Designing a minibinder against Peptidase E from Bacteroidota

Target sequence: MRNFRLIILLLLLSSGLKGFSNPPHKFYVSVMEIRQKDKTLQITFSVFWDDWSRYLEEKHQLRANLTAQDEDPRAESILKTYLKQVIAVDVNGKPVKLSYIGREYNVDLMYCYLEIDNIDAISKIAIENKFFLDYIDEQQNIVHVILSKNRKSLLLDKDKPKGLLNFSTN

Starting binder sequence: DDEEEFREYKRLFIRYAYILRHLEPVLDDNDDDDDNDEERERAYEQLFKLAREMVETFFEVFGDKGGGDNDVTEFLIRFFRRFQ

A model of the two together, with the target as the first chain:
């Protein structure tokens, strides 16, 4: 089934190749994975660090020298504040507090780690992710929620910055 | 500089492969629900746009080089390897 979808996409591409003249860097994404371990939701947020660097330069007039030994510590301070402003999670209809744990770089990606404590069974979870939605019109924010063996996903954007996922059991 | 340009194209393909890897589950995880039809359509739209960019980037790398009959095959092999 998945390989068939890819084949169809490639066939559609061959019919629509004419008219491509645009710059290649139109795709801006973030990925949020939410996993439950015991009573904690572990959140891994990832974005390409060059996109974050450009944001810092354009919106904060900060050339932070990301990934380098002398990276400006304001880059992380701004990130913590920004993630708090753009990410919100409701579990079973109640808002929950996100705690920033830290971040790291891995090649082209910046990984940011967050946690939510004191969570028991989840029957529903709502995620709002407005990362870059007011900065880049084509920003896409992908969310994966993995509870035990169940995975459900959201694709959030400017037209739909929040989504709700239902899980069948507590 | 050809080496730097090639390095930038490699980063771009890696970026596209990463995005595709994370868009695909949106299609699979949401197949069964009527409320997910809108999500599925939006994911298909982004996959289509991404695939167009990948092919356009391929032509930028290989289109004017006058490569041999195996250049397209080699690109497709590397491209699809990232989705396995």
């Amino acid at each position: 089934m998945r390989n068939f979808r890819l084949i169809i996409l490639l066939l559609l591409l061959s019919s629509g190749l004419k008219g491509f003249s645009n710059p290649p860097h139109k795709f801006y994404v973030s990925v949020m994975e939410i996993r439950q371990k015991d009573k904690t939701l572990q959140i891994t947020f990832s974005v390409f660090w060059d996109d974050w660097s450009r944001y810092l330069e354009e919106k904060h007039q900060l050339r932070a020298n990301l990934t380098a030994q002398d990276e400006d510590p304001r880059a992380e301070s701004i990130l913590k504040t920004y993630l708090k402003q753009v990410i919100a999670v409701d579990v079973n209809g109640k808002p929950v507090k996100l705690s920033y744990i830290g971040r790291e770089y891995n090649v082209d990606l910046m990984y940011c780690y967050l946690e939510i404590d004191n969570i028991d069974a989840i029957s529903k979870i709502a995620i709002e992710n407005k990362f870059f939605l007011d900065y880049i019109d084509e920003q896409q924010n992908i969310v994966h929620v993995i509870l035990s063996k169940n995975r459900k996903s959201l694709l959030l954007d400017k037209d739909k910055p929040k989504g709700l996922l239902n899980f069948s059991t507590n | 500089d050809d080496e730097e340009e090639f390095r930038e194209y490699k980063r771009l393909f890696i970026r596209y492969a990463y995005i595709l890897r994370h868009l695909e589950p949106v299609l699979d995880d949401n197949d069964d629900d009527d409320d997910n039809d809108e999500e599925r359509e939006r994911a298909y739209e982004q996959l289509f746009k991404l695939a167009r960019e990948m092919v356009e980037t391929f032509f930028e790398v290989f289109g004017d080089k006058g490569g041999g009959d195996n250049d397209v095959t080699e690109f497709l092999i590397r491209f699809f390897r990232r989705f396995q």

None of these binders has been made or tested, so every structure and binding effect described here is a computed prediction.

1. What happens to binding in the design with Asn30Asp and Tyr44Glu? Prediction: It likely stays put. Asn30, in a binder loop, only grazes target Ser153, and Asp30 finds no lasting partner. Position 44, in the binder's second helix, makes no stable contact as either tyrosine or glutamate, so the added negative charges seem to have nothing to pair with. The starting binder remains the parent sequence, the best so far and the basis for the next design.

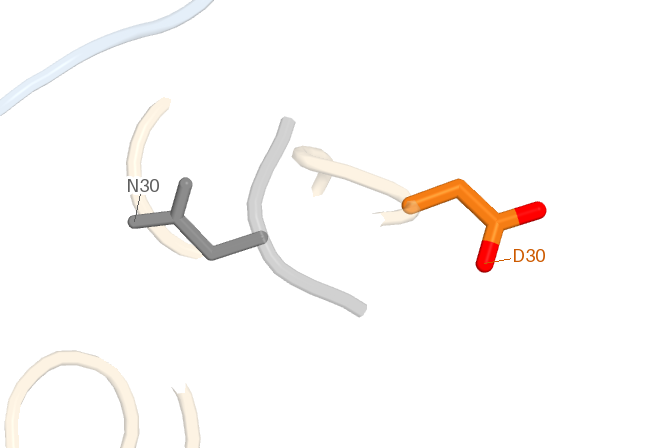
Asn30Asp with the old binder overlaid on the new pose, the old side chain gray and the new one orange; target residues, blue in close-ups, are too distant to appear here. The close-ups each come from a single predicted structure, whose polar contacts are dashed; some don't hold up in repeat predictions, and the text doesn't count them.

2. Will the target be bound less tightly after Phe59Leu? Prediction: No, about equally tightly. Phe59, in the binder's second helix, has no consistent contact with the target, whereas the smaller leucine rests against target Phe20. Elsewhere, binder Glu39 stops packing against target Leu155, which may offset the new hydrophobic contact. The swap is not kept.

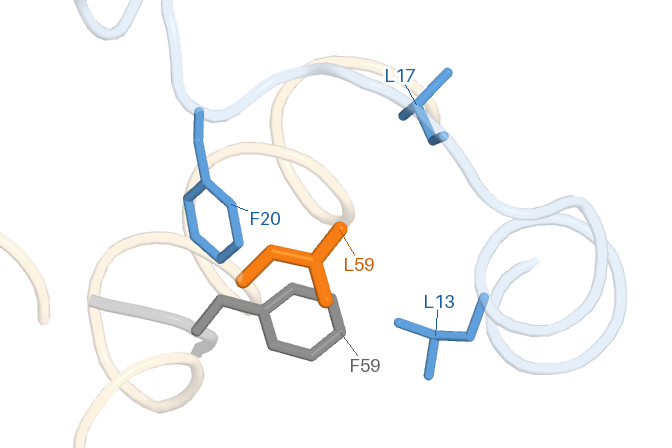
Phe59Leu with target Leu13, Leu17 and Phe20.

3. Does the design with Arg15Lys and Glu39Tyr hold onto the target as well as before? Prediction: Yes, about as well. In the binder's first helix, Lys15 retains the contact with target Phe48 and the salt bridge to Asp51, but lacks arginine's links to Asp50 and the Phe27 backbone. In the second helix, Tyr39 lies against target Leu154, Leu155 and Lys160, giving up glutamate's hydrogen bond to the Leu155 backbone and its salt bridge to Lys160. Binder Glu38 pairs with that lysine instead, perhaps compensating. Neither swap is kept.

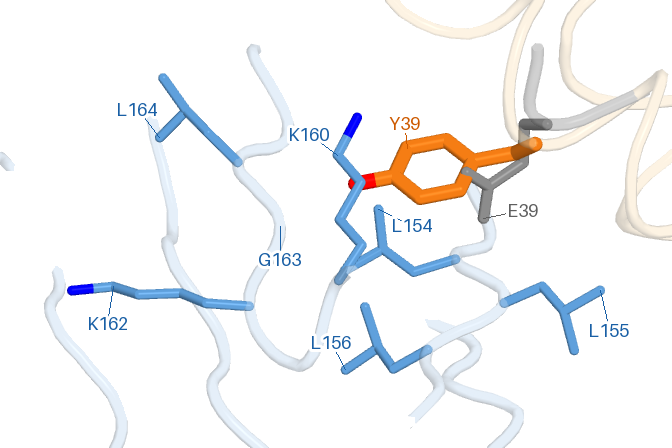
Glu39Tyr with nearby target residues, including Leu154, Leu155 and Lys160.

4. Is Asn30Asp on its own worth pursuing for binding? Prediction: Not for binding, which is essentially unchanged. The binder's loop again loses its faint touch on target Ser153. Neighbouring binder Asp31 gains a salt bridge to target Lys152, while binder His22 slips off target Ile142, and these shifts may cancel. The parent sequence stays as it is.

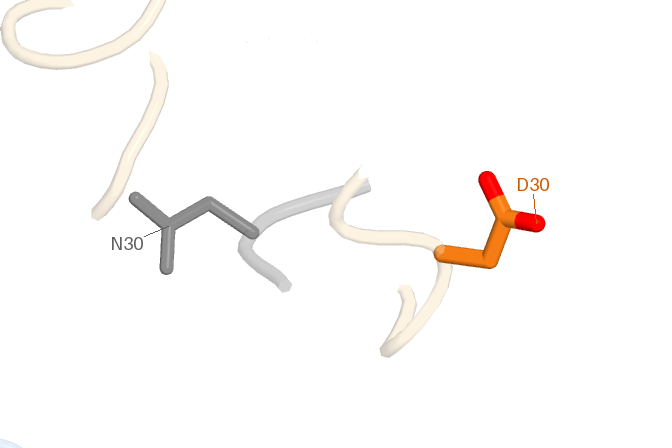
Asn30Asp with the old binder overlaid on the new pose and no target residue near enough to draw.

5. Is the design with Arg15Gln and Leu27Phe better, worse or the same as the parent sequence for binding? Prediction: About the same. Neutral Gln15 still leans on target Phe48 but loses the salt bridges to Asp50 and Asp51 and the hydrogen bond to the Phe27 backbone. Further along the first helix, the binder's own new Phe27 reaches target Met1, where leucine has no regular partner. Binder Arg11 also pairs with target Asp108, so the gains may balance the losses. Neither swap carries forward.

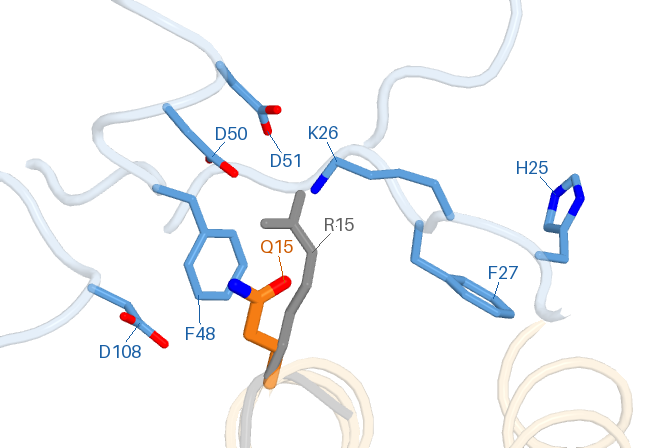
Arg15Gln with target residues including Phe27, Phe48, Asp50 and Asp51.

6. What happens to binding with Tyr18Phe and Gln46Arg? Prediction: It likely stays level. Without its hydroxyl, binder residue 18 loses a hydrogen bond to target Ser46, but the ring still sits against Val31, Phe48 and Leu109 and adds Val29. This suggests that the ring matters more than the hydroxyl on these hydrophobic strands. In the binder's second helix, Arg46 keeps the contact with target Gln140 and adds a salt bridge to Asp157. The parent sequence is retained.

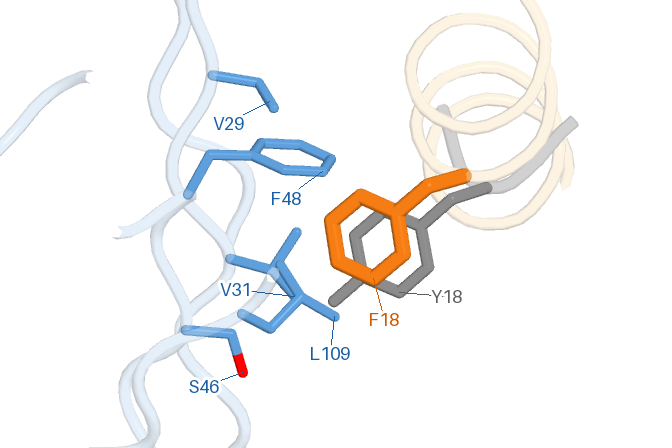
Tyr18Phe among target Val29, Val31, Ser46, Phe48 and Leu109.

7. Will the target be bound less tightly after Pro25Met? Prediction: No, more tightly. Pro25, in the binder's first helix, touches only target His144. Methionine keeps that contact and also lies against target Arg151, to which its backbone forms a hydrogen bond. The longer, flexible side chain probably covers these strand residues better, and removing proline may also let the helix settle more regularly. Binder Glu24 and Phe58 gain contacts with target Phe4 and Leu12, respectively. Pro25Met enters the parent sequence.

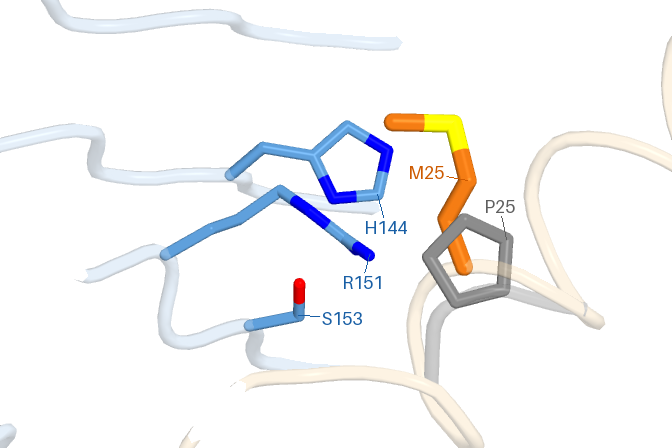
Pro25Met with target His144, Arg151 and Ser153.

8. Does the design with His22Val and Met25His hold onto the target as well as before? Prediction: No, it holds on less well. In the binder's first helix, Val22 keeps the contact with target Val31 and adds Ile142, but cannot make histidine's hydrogen bond to His144. Binder His25 only skims target His144, Arg151 and Ser153, losing methionine's close fit and the backbone hydrogen bond to Arg151. Either loss could be responsible, and both swaps are dropped.

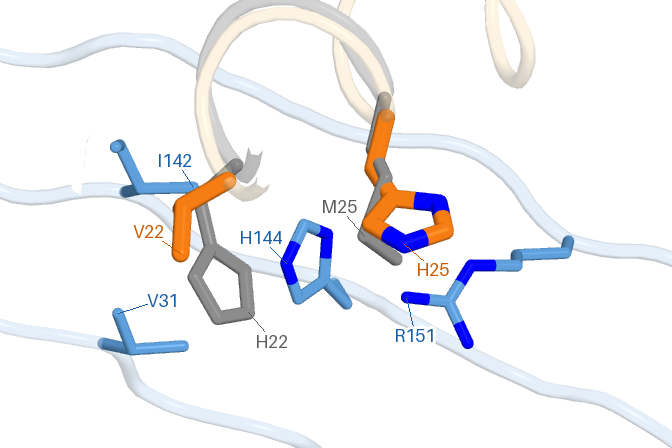
His22Val and Met25His with target Val31, Ile142, His144 and Arg151.

9. Is Asp29Ser worth pursuing for binding? Prediction: Not for binding, which stays about level. Asp29, at the end of the binder's first helix, lies against target Arg151 and Lys152 and hydrogen-bonds to the Ser153 backbone. Serine gives up the packing but keeps the hydrogen bond, so a small polar group may be enough here. The parent sequence keeps aspartate.

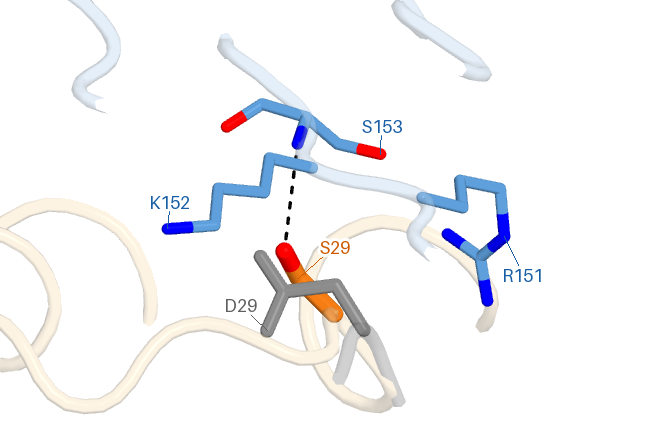
Asp29Ser with target Arg151, Lys152 and Ser153.

10. Is the design with Ile14Arg and Glu53Gln better, worse or the same as the parent sequence for binding? Prediction: Better. Ile14, in the binder's first helix, scarcely reaches Asp108 in a target loop, whereas the long, positive arginine forms a salt bridge with it. In the second helix, Gln53 stays against target His25 and Phe27 but loses glutamate's hydrogen bond to His25. Binder Arg15 also gains a hydrogen bond to the backbone of target Lys26. The new charge pair is a plausible cause, though neither swap is tried alone. Both join the parent sequence.

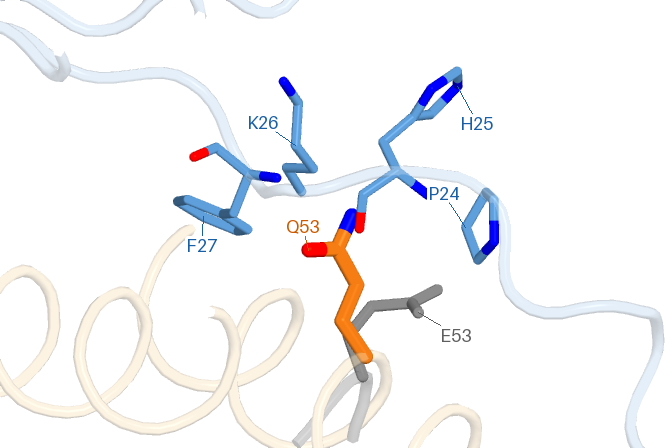
Glu53Gln with target Pro24, His25, Lys26 and Phe27.

11. What happens to binding when Asp29Ser is made in this new parent sequence? Prediction: It likely stays put again. Here binder Asp29 rests against target Arg151 and Lys152, and serine shifts the contact along the strand to Lys152 and Ser153. The negative charge appears dispensable despite those basic neighbours. The swap is left out.

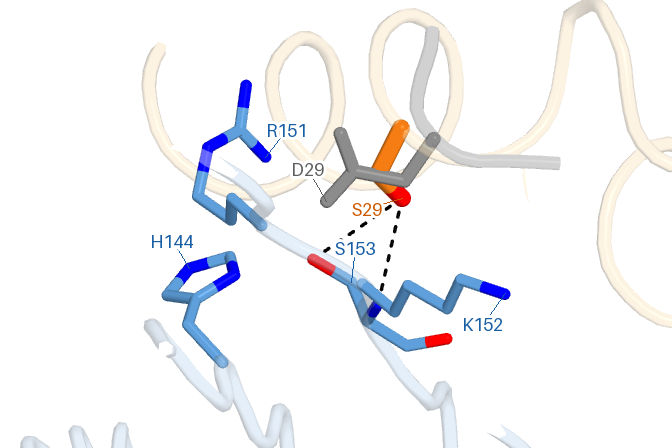
Asp29Ser with target His144, Arg151, Lys152 and Ser153.

12. Will the target be bound less tightly after Glu24Met and Leu50Phe? Prediction: Yes, less tightly. Glu24, in the binder's first helix, brushes target Met1 and Phe4, while methionine makes no lasting contact. Position 50, in the second helix, meets target Phe27 as either leucine or phenylalanine. Elsewhere, binder Leu12 and Arg15 lose contacts with target Lys26, and binder Ile19 leaves target Phe48. The bulkier ring may disturb this patch, but its effect cannot be separated from that of Glu24Met. Neither swap is kept.

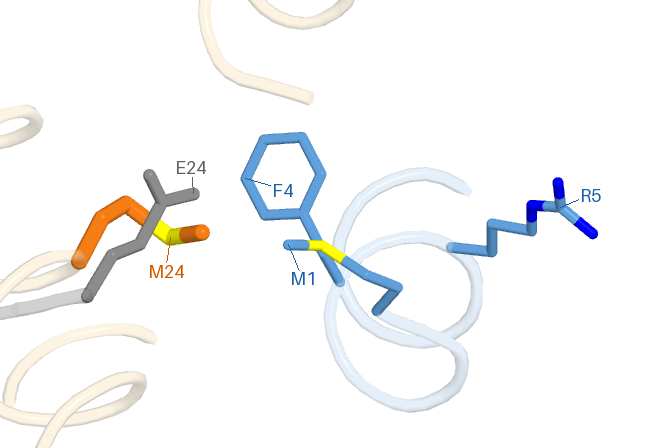
Glu24Met with target Met1, Phe4 and Arg5.

13. Does the design with Ile19Ser and Glu39Leu hold onto the target as well as before? Prediction: Yes, and even better. In the binder's first helix, Ser19 keeps isoleucine's contact with target Phe27 but not those with Val29 and Phe48. In the second, Leu39 offers a hydrophobic partner to target Leu155, giving up glutamate's hydrogen bond to that residue's backbone, its contact with Leu154 and its salt bridge to Lys160. These losses do not explain the improvement, but the binder may seat differently: its Tyr18 gains target Val29, its Leu23 gains target Phe27, and its Asn30 hydrogen-bonds to the backbone of target Ser153. Both swaps carry forward.

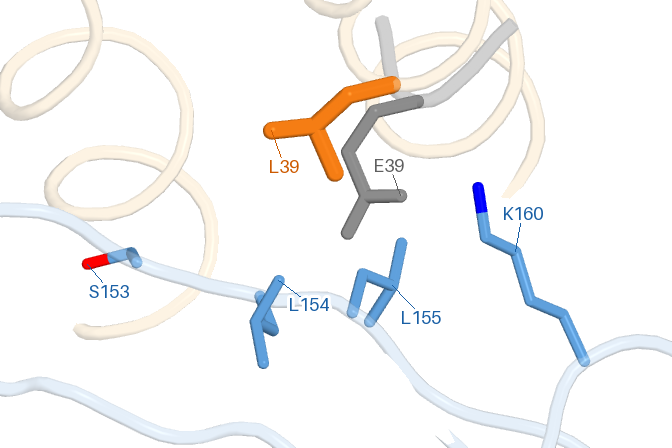
Glu39Leu with target Ser153, Leu154, Leu155 and Lys160.

14. Is the design with Glu5Arg and Ala43Leu worth pursuing for binding? Prediction: No, it binds worse. Position 5, in the binder's first helix, has no stable target partner with either charge. In the second helix, Leu43 only grazes target Leu155, as alanine does. Contacts shift elsewhere, with binder Ser19 and Leu23 leaving target Phe27 as binder Tyr16 moves onto it. The extra bulk at position 43 may nudge the helices, although that swap is not tried alone. The parent sequence stands.

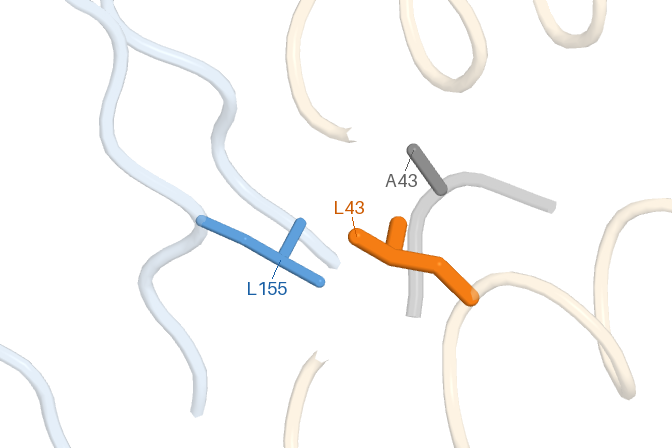
Ala43Leu with target Leu155.

15. Is the design with His22Asn and Lys49Glu better, worse or the same as the parent sequence for binding? Prediction: About the same. Like histidine, binder Asn22 touches target Val31 and hydrogen-bonds to His144. Valine lacks that bond in design 8, which fits a preference for a polar side chain here. In the binder's second helix, Lys49 has only glancing contact with target Phe27 and Glu138, so glutamate has little to lose. Neither swap is adopted.

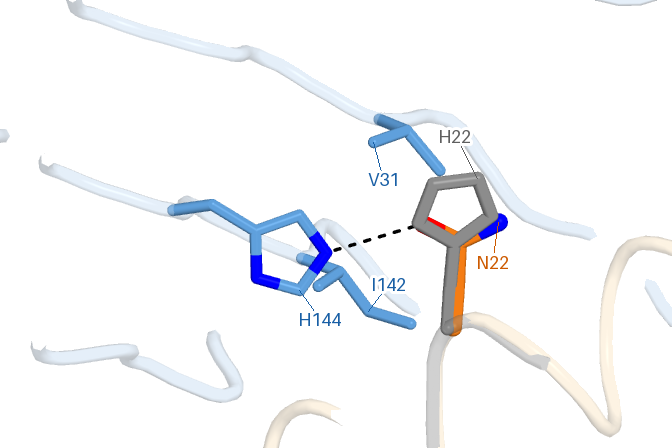
His22Asn with target Val31, Ile142 and His144.

16. What happens to binding with Glu5Arg and Met54Phe? Prediction: It likely stays put. Neither position 5 in the binder's first helix nor position 54 in its second has a lasting target contact, before or after. Since Glu5Arg is tolerated here, Ala43Leu is the likelier cause of the predicted decline in design 14. The parent sequence is unchanged.

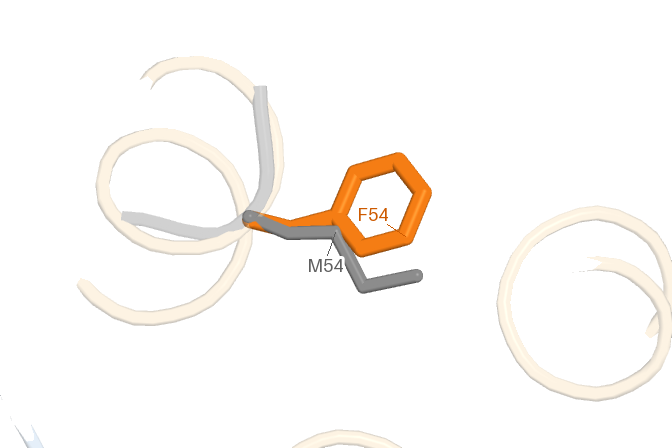
Met54Phe, with no target residue close enough to be shown.

The best design overall is design 13, which carries Ile14Arg, Ile19Ser, Pro25Met, Glu39Leu and Glu53Gln. It is predicted to bind far better than the starting binder, and its interface is modelled with confidence.

Final binder sequence: DDEEEFREYKRLFRRYAYSLRHLEMVLDDNDDDDDNDELRERAYEQLFKLARQMVETFFEVFGDKGGGDNDVTEFLIRFFRRFQ

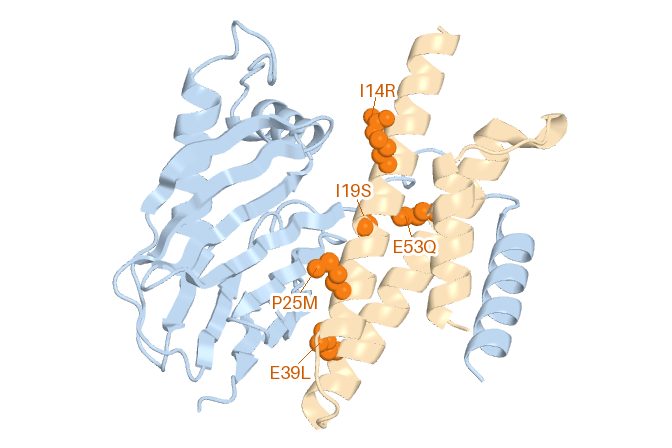
The whole final complex, with the target pale blue, the binder pale orange and the side chains that differ from the start as orange spheres.

What does this target want from a binder? The predictions favor a first helix that matches each patch it crosses. Binder Arg14 and Arg15 supply positive charge for target Asp108, Asp50 and Asp51, although lysine or glutamine at 15 is tolerated in paired swaps. An aromatic ring at binder position 18 covers target Val29, Val31, Phe48 and Leu109, while binder Leu23 meets target Phe27, Ile142 and Leu155. Target His144 appears to suit histidine or asparagine at binder position 22 and methionine at 25, the only improvement traced to a single swap. Aspartate or serine serves at binder position 29.

On the second helix, the predictions favor Leu39 against target Leu155, together with a small serine at binder position 19, and Gln53 against target Phe27, together with binder Arg14. Binder Arg42, never varied, links to target Leu155 and Asp157. They argue against replacing binder His22 and Met25 with valine and histidine and, more tentatively, against extra bulk at positions 43 and 50 or methionine at 24. Swaps at positions with little target contact, such as 5, 44, 49 and 54, bring no predicted gain.